User: The target is a halobacterial output domain-containing protein from Dyella, possibly just one domain of it, and the binder is a 70-residue minibinder.

Target sequence: MDTPTGPVTLLPSASSAPDAVSPATGGDEAVIRQVGAVIRRHQLTSLADTCLDYLVDNADGATVNVDVHEKHDTVCGGDPETSPRLFSFKLDRASGQLTTDALDLADGDFQPIQ

Starting binder: GPIIISKKEIDELVEELEKALSISIDAFYSKLEEIRKKRPRKARILMWYLKKNNKFLFTLALEYIRKSSF

The two are predicted to dock like this:
């Protein structure tokens, strides 16, 4: 059972996710919270927050990269064998500037977004 | 709620699959099935990642999934 909203997601005192939690990578939750707020504020997708999943590349460097994926299941729709990327975000660590390709999907250029 | 998977976590899953494959194709399939059963949402993102970045492993994984999905 792999639903993000069911009571099962709270089972063994783990509070964050139904899948196993990776070792702490620092800041991933904060970045995802920021990205989620931006997605909702700008209505970048009609998918509910519970139908989005995130891949975060928080390795060394100047930027944090976030790929936003569709969760597919009977509630969220789509092919249950896939989880396609919708769009991505880049967070500049020094300035805090966020850019995304969600505003220019035809060309895929990253543009500032607040 | 939504899940968060890190690139480090993806890299670790790929390494586990490569190590299993170095033993045998059956070990690879067993590890893949373990990941799919225990971490299904992360497994789907892993498949997307493999399709983009490791076509060899993607092809092996897809063949297993097609056979086991029926």
């Amino acid at each position: 059972m792999d639903t993000p909203t069911g009571p099962v997601t709270l089972l063994p005192s783990a509070s964050s996710a139904p899948d196993a939690v990776s070792p702490a990578t620092g800041g991933d939750e904060a970045v995802i919270r920021q990205v989620g707020a931006v997605i909702r504020r700008h209505q970048l997708t009609s998918l509910a927050d519970t139908c989005l999943d995130y891949l975060v590349d928080n390795a060394d460097g100047a930027t944090v990269n976030v790929d936003v994926h569709e969760k597919h299941d009977t509630v969220c729709g789509g092919d249950p064998e896939t989880s396609p990327r919708l769009f991505s975000f880049k967070l500049d660590r020094a300035s805090g500037q966020l850019t995304t390709d969600a505003l220019d999907l035809a060309d895929g250029d990253f543009q500032p977004i607040q | 709620g939504p899940i968060i998977i890190s690139k480090k976590e993806i890299d670790e899953l790929v390494e586990e699959l490569e190590k299993a494959l170095s033993i045998s194709i059956d070990a690879f399939y067993s590890k893949l099935e373990e990941i799919r059963k225990k971490r299904p949402r992360k497994a789907r993102i892993l498949m997307w990642y493999l399709k983009k970045n490791n076509k060899f492993l993607f092809t092996l994984a897809l063949e297993y999934i097609r056979k086991s999905s029926f």

Where do they meet?

Advisor: The site centres on a target strand running from Leu52 to Asp57, flanked by a helix bearing Asp28, Glu29 and Ile32, a strand bearing His69, and a loop from Pro80 to Arg85. The binder pairs its N-terminal strand with the target's Tyr54 and Val56 through backbone hydrogen bonds, and lays its third helix against His69 and the loop. All structures and binding effects here come from computer prediction, not from measurement.

User: Taking the best design so far as the template each time, what happens with Glu9→His and Trp48→Asp in the binder?

Advisor: Glu9 has no stable target contact, while Trp48 rests against the target's His69 and Arg85. The variant is predicted to be strongly deleterious. His9 stays clear of the target, Asp48 meets His69, Ser83 and Pro84, and binder Ile45 loses target Leu55. Giving up the broad aromatic ring is the likely cost, though neither substitution is isolated.

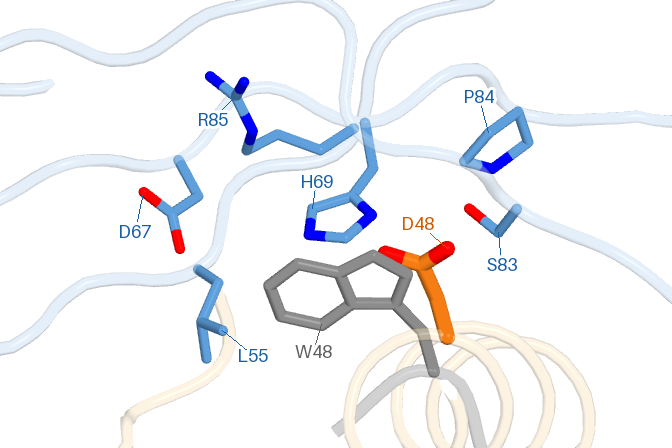
Trp48→Asp near target His69, Ser83, Pro84 and Arg85, with the old side chain gray, the new one orange and target residues blue. Here and below, any dashes link polar atoms that lie close in one sampled model; only those that persist from model to model count as bonds in the text.

User: What about Ile5→Val?

Advisor: Ile5, in the binder's strand, makes backbone hydrogen bonds to target Tyr54 and Val56 and leans on Leu55. This substitution is predicted to be strongly beneficial, and the variant becomes the template. Val5 keeps the same contacts, so they do not explain the gain. Valine may simply fit better beside Leu55 while retaining the beta branching that suits a strand.

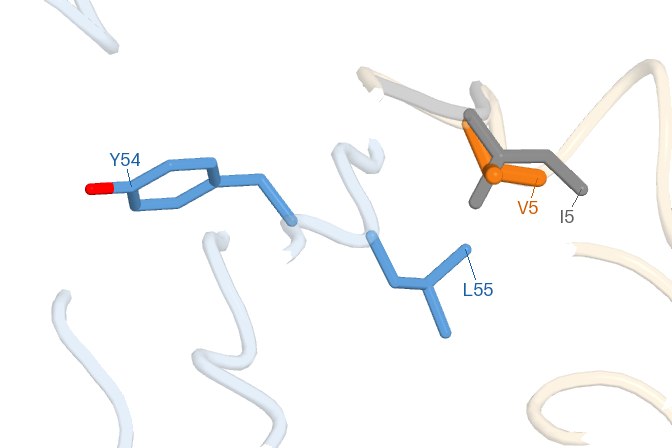
Ile5→Val beside target Tyr54 and Leu55.

User: And Ile4→Trp with Val5→Trp?

Advisor: In the template, Ile4 touches target Ile32, and Val5 pairs with the target strand next to Leu55. Together the substitutions are predicted to be strongly deleterious. The binder can no longer be placed reliably, perhaps because two bulky rings keep the strands from approaching each other.

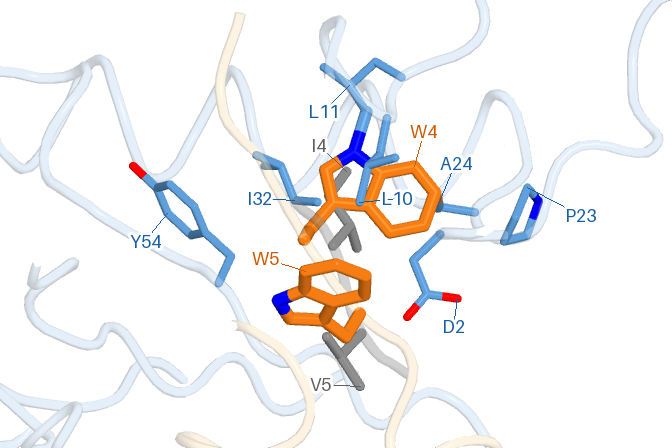
Ile4→Trp and Val5→Trp, with target residues including Ile32 and Tyr54.

User: How do Lys42→Ser and Trp48→Asn fare?

Advisor: Lys42 only grazes target Val21, whereas Trp48 covers His69 and Arg85. The pair is predicted to be highly deleterious, and the binding arrangement becomes uncertain. Both variants with a small polar residue at 48 do badly, which suggests that the ring matters, although each carries a second change.

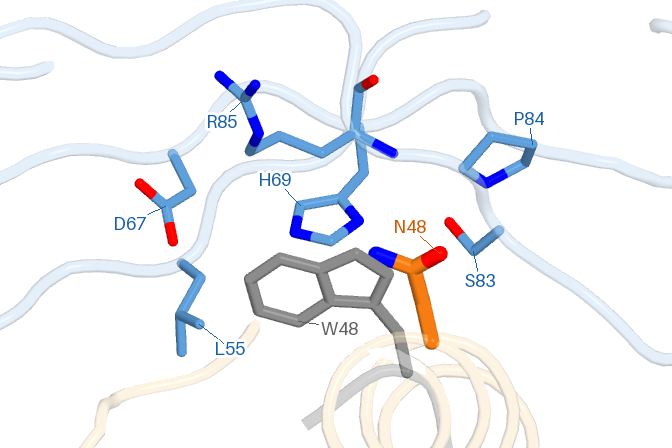
Trp48→Asn near target His69 and Arg85.

User: What do Ile4→Arg and Arg39→Tyr do?

Advisor: Ile4 lies against target Ile32, and Arg39, in a binder loop, brushes target Asp19. This combination is predicted to be strongly deleterious. Arg4 still touches Ile32 and forms a salt bridge with target Glu29, Tyr39 has no lasting contact, and binder Arg44 gains packing against target Pro80. Those additions do not account for the decline. Position 4 may prefer a compact, strand-favoring hydrophobic residue.

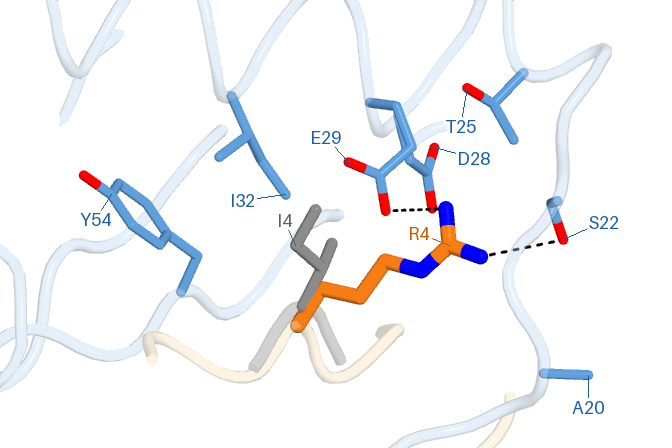
Ile4→Arg near target Asp28, Glu29 and Ile32.

User: What about Ile45→Val?

Advisor: Ile45 reaches from the third helix to target Leu55 and His69. Shortening it is predicted to be severely deleterious, and no dependable placement emerges. This substitution stands alone, so the position is clearly sensitive. Valine probably fills the space less well, and it is also less favorable in a helix.

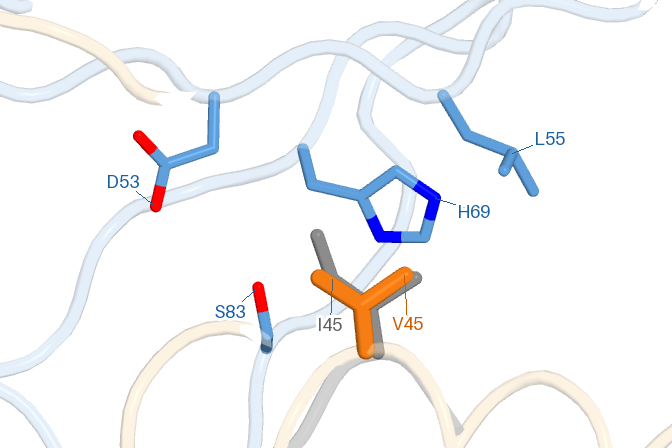
Ile45→Val beside target Leu55 and His69.

User: And Lys38→Asn with Ala61→Gly?

Advisor: Lys38, in the second helix, and Ala61, in the fourth, make no consistent target contact. The variant is predicted to be deleterious. Neither replacement reaches the target, but the binder shifts and its Ile4 picks up target Glu29. One possibility is that flexible glycine loosens the fourth helix.

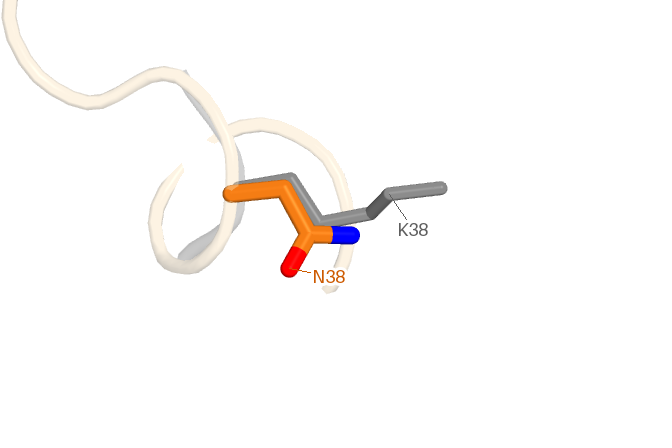
Lys38→Asn, with no target residue close enough to draw.

User: What comes of Ile3→His and Arg41→Asn?

Advisor: Ile3 packs against target Asp53 and hydrogen-bonds through its backbone to Asp53 and Tyr54. Arg41 forms a salt bridge with Asp53, while touching the similarly charged target Lys71. Replacing both is predicted to be deleterious. His3 loses the hydrogen bond to Asp53, and Asn41 hardly reaches Asp53 or Lys71. Binder Ile45 also loses target His69. A weaker hold on Asp53 plausibly outweighs the contacts gained, between binder Ile4 and target Glu29 and between binder Arg44 and the target's His72 backbone.

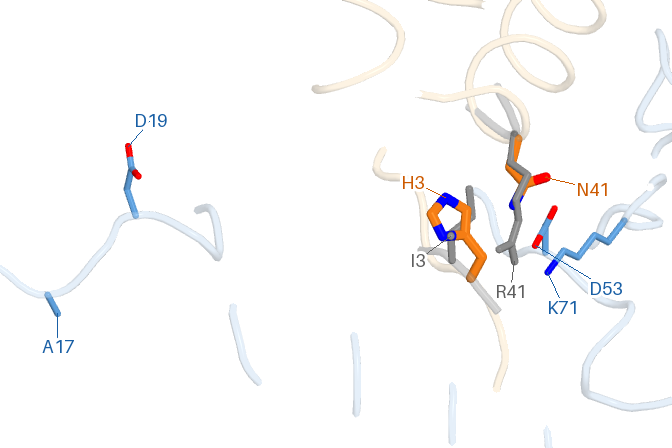
Ile3→His and Arg41→Asn near target Asp53 and Lys71.

User: How about Lys42→Glu with Ile45→Lys?

Advisor: Lys42 skims target Val21, and Ile45 sits against Leu55 and His69. These substitutions are predicted to be strongly deleterious, leaving the binder's position unresolved. Lysine would put a charge against greasy Leu55, a likely penalty, though Glu42 could contribute too.

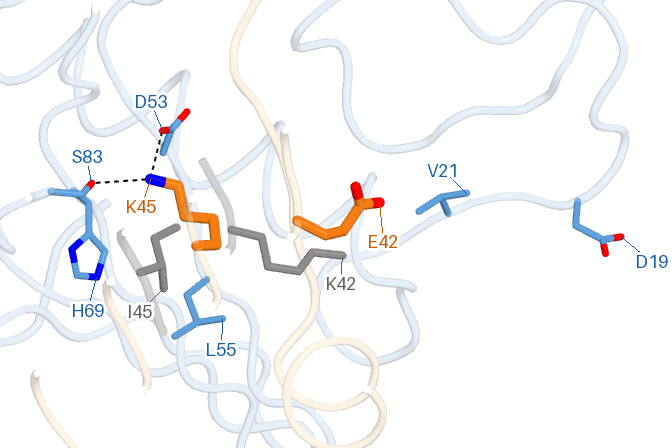
Ile45→Lys and Lys42→Glu near target Val21, Leu55 and His69.

User: And Ile3→Gln with Lys7→Ile?

Advisor: Ile3 engages target Asp53 and Tyr54, while Lys7 has a backbone hydrogen bond to Val56 and lies against Asp57. The change is predicted to be highly deleterious. Gln3 loses the hydrogen bond to Asp53, Ile7 adds contact with target Leu55, and binder Ile45 loses target His69. The same two losses accompany His3, hinting that isoleucine at 3 helps seat the binder. Removing a positive charge beside Asp57 may also hurt.

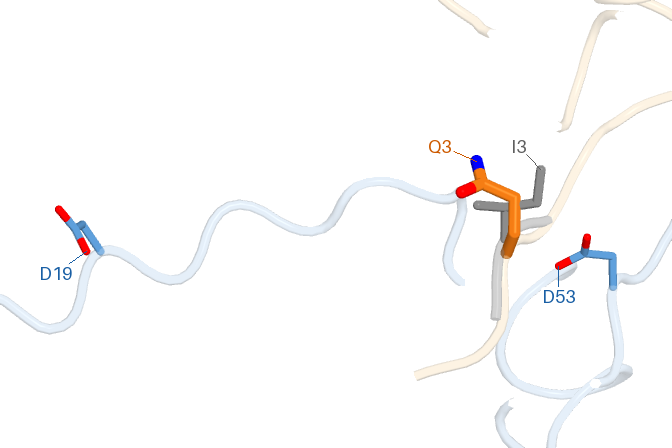
Ile3→Gln near target Asp19 and Asp53.

User: What does Ile10→Tyr do?

Advisor: Ile10, in the first helix, makes only glancing contact with target Leu55. Tyrosine here is predicted to be strongly deleterious, and the complex has no trustworthy arrangement. The ring may be too large for the space, disturbing either the interface or the binder's own packing.

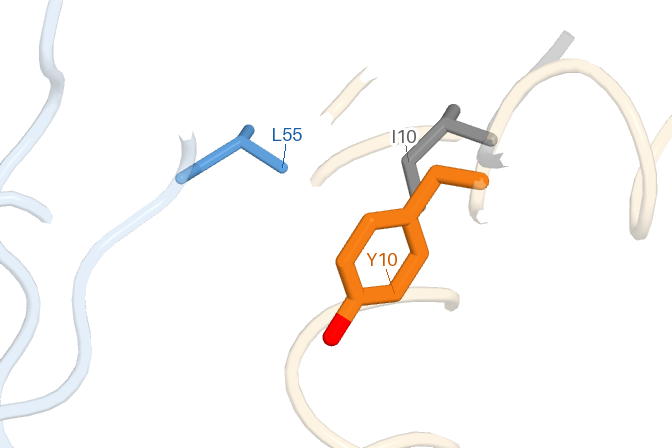
Ile10→Tyr near target Leu55.

User: What about Ser6→Arg and Arg39→Phe?

Advisor: Ser6, at the end of the binder's strand, lightly touches target Leu55 and Val56, and Arg39 brushes Asp19. The pair is predicted to be beneficial, so both substitutions join Val5 in the template. Arg6 forms a salt bridge with target Asp28, while Phe39 has no persistent target contact. A long, positive side chain reaching the acidic helix is the likelier explanation, but neither substitution is tested alone.

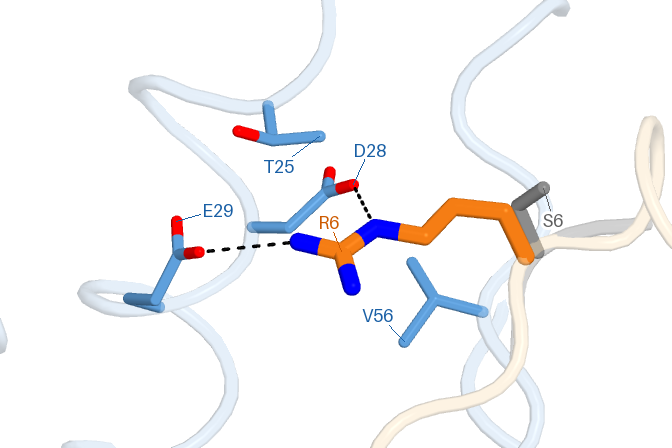
Ser6→Arg near target Asp28, Glu29 and Val56.

User: How do Pro2→Ala and Ile10→Met compare with that template?

Advisor: Pro2 rests on target Tyr54, and Ile10 just reaches Leu55. This variant is predicted to be deleterious. Both contacts survive and binder Ile4 adds target Glu29, so the contacts offer no clear cause. Proline's rigidity or isoleucine's branched shape may be missed.

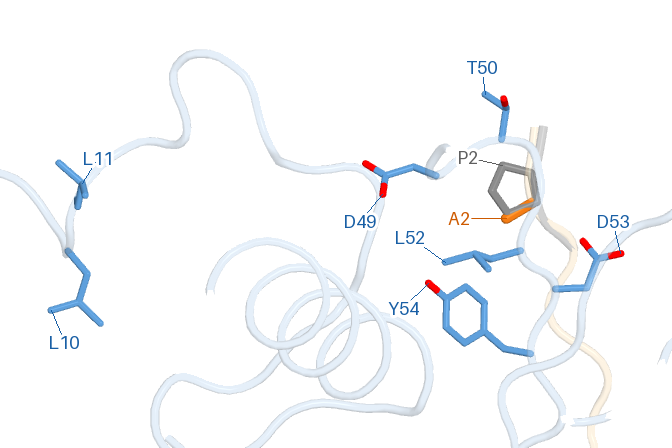
Pro2→Ala near target Leu52, Asp53 and Tyr54.

User: And Glu12→Ser with Ser69→Asn?

Advisor: Glu12, in the first helix, has no steady partner on the target, and Ser69, near the binder's C-terminus, grazes target Glu81. The effect is predicted to be neutral, and the template stays. Ser12 remains out of contact, Asn69 still grazes Glu81, and binder Ile4 again meets target Glu29. Both positions seem peripheral.

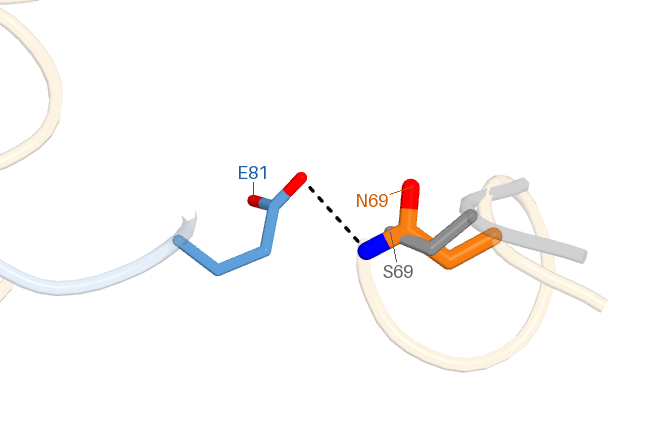
Ser69→Asn near target Glu81.

User: What if Glu12→Ser comes with Lys42→His?

Advisor: Neither Glu12 nor Lys42 holds a target contact in this template. That pairing is predicted to be deleterious. The replacements make no stable contacts either, leaving the cause unclear. Since Ser12 is tolerated alongside Asn69, suspicion falls on His42, perhaps through lost positive charge near an acidic target.

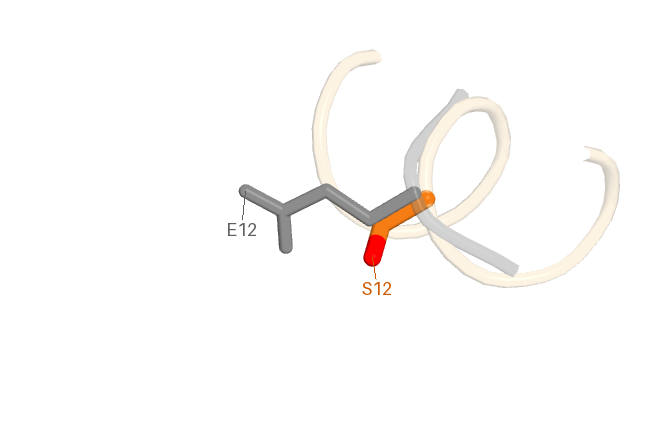
Glu12→Ser, with no target residue within drawing range.

User: What happens with Lys38→Asn and Phe58→Tyr?

Advisor: Neither Lys38 nor Phe58, in the fourth helix, engages the target. Changing them is predicted to be neutral, and neither substitution is kept. Both positions stay off the interface, which probably explains the tolerance. Binder Arg44 gains a salt bridge to target Glu81 and binder Ile4 touches target Glu29, without evident advantage.

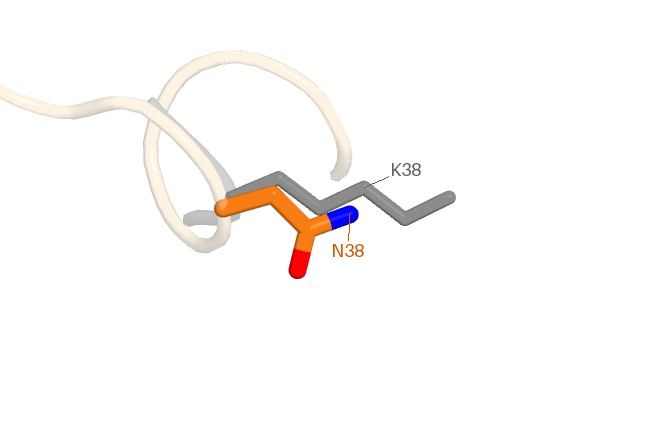
Lys38→Asn, with no target residue near enough to show.

User: How about Pro2→Tyr with Ile45→Val?

Advisor: Pro2 contacts target Tyr54, and Ile45 contacts Leu55 and His69. The combination is predicted to be deleterious. Tyr2 touches both Tyr54 and target Ile32, Val45 keeps its two partners, and binder Ile4 adds target Glu29. Valine's poor showing alone on the earlier template makes a looser fit at 45 plausible, though losing proline could also matter.

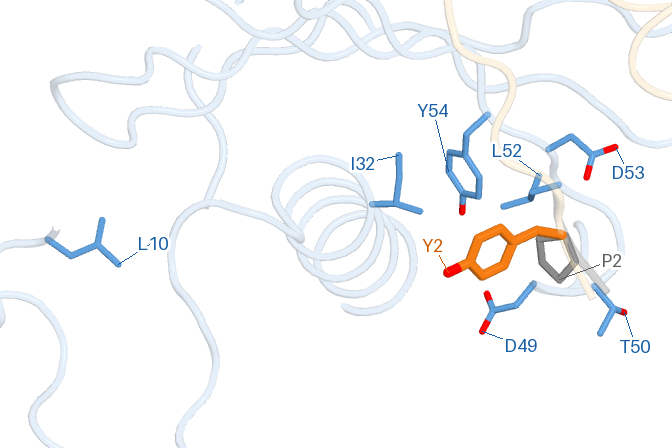
Pro2→Tyr near target Ile32 and Tyr54.

User: And Lys38→Asn by itself?

Advisor: Lys38 has no regular contact with the target. On its own, the substitution is predicted to be neutral, so the template is unchanged. Asn38 also stays clear, and binder Ile4 gains target Glu29. This points to Ala61→Gly as the likelier problem in their earlier pairing, although the template differs.

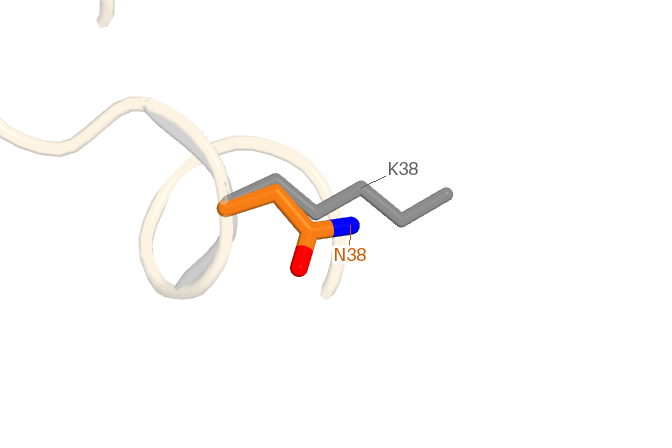
Lys38→Asn, with the old binder laid onto the new pose and no target residue close enough to draw.

User: What about Glu12→Ser with Lys31→Arg?

Advisor: Glu12 and Lys31, in the second helix, both lack stable target contacts. The variant is predicted to be neutral and is not carried forward. Neither replacement engages the target, and arginine preserves the charge at 31, so the binding face probably changes little.

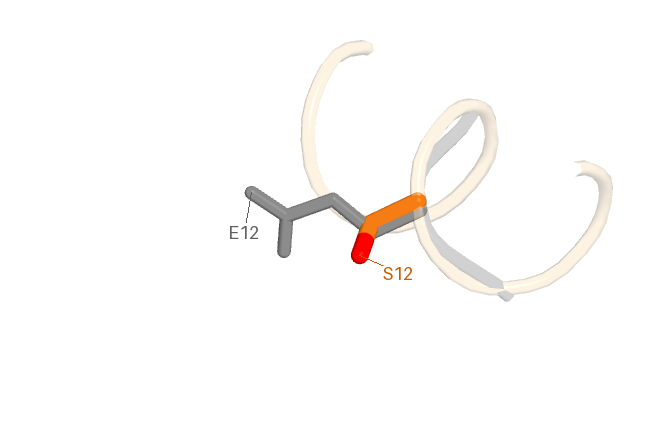
Glu12→Ser, with no target residue close enough to appear.

User: Which design comes out best overall?

Advisor: The template carrying Ile5→Val, Ser6→Arg and Arg39→Phe. It is predicted to bind far better than the starting design, and its interface is modelled with confidence.

Best design: GPIIVRKKEIDELVEELEKALSISIDAFYSKLEEIRKKFPRKARILMWYLKKNNKFLFTLALEYIRKSSF

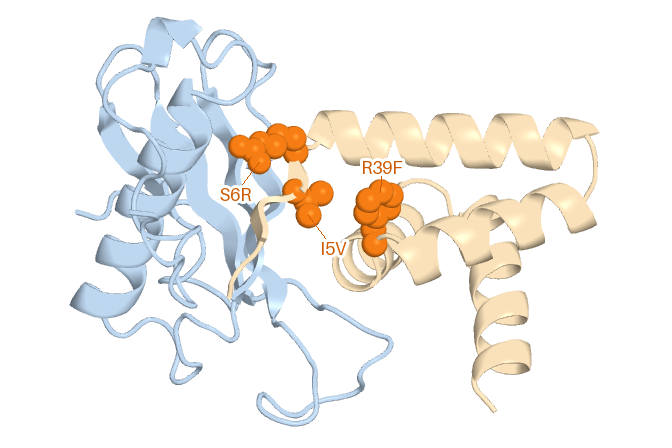
The whole final complex, with the target pale blue, the binder pale orange and side chains that differ from the start as orange spheres.

User: So what does this target want from a binder?

Advisor: The predictions favor a strand that pairs with target Tyr54 and Val56 and carries compact hydrophobic side chains: Ile3 against Asp53, Ile4 against Ile32 and Val56, and especially Val5 against Leu55. Binder Pro2 on Tyr54 and Ile10 near Leu55 also appear worth keeping. From the third helix, they favor a full-sized isoleucine at 45, against target Leu55 and His69, and a large aromatic at 48, over His69 and Arg85.

Around that core, the favored design sets positive side chains beside target acids: Arg6 at Asp28, Lys7 at Asp57, Arg36 at Glu81 and Arg41 at Asp53, with binder Arg44 lying along the target's Pro80 loop. Binder positions 12, 31, 38, 58 and 69 tolerate the replacements tried.

The predictions argue against bulky rings at 4, 5 or 10, polar or charged residues at 3 or 4, a smaller or charged residue at 45, small polar residues at 48, replacing Lys42, and glycine at 61. Most of these warnings rest on paired substitutions, and the firmest are against Tyr10 and Val45.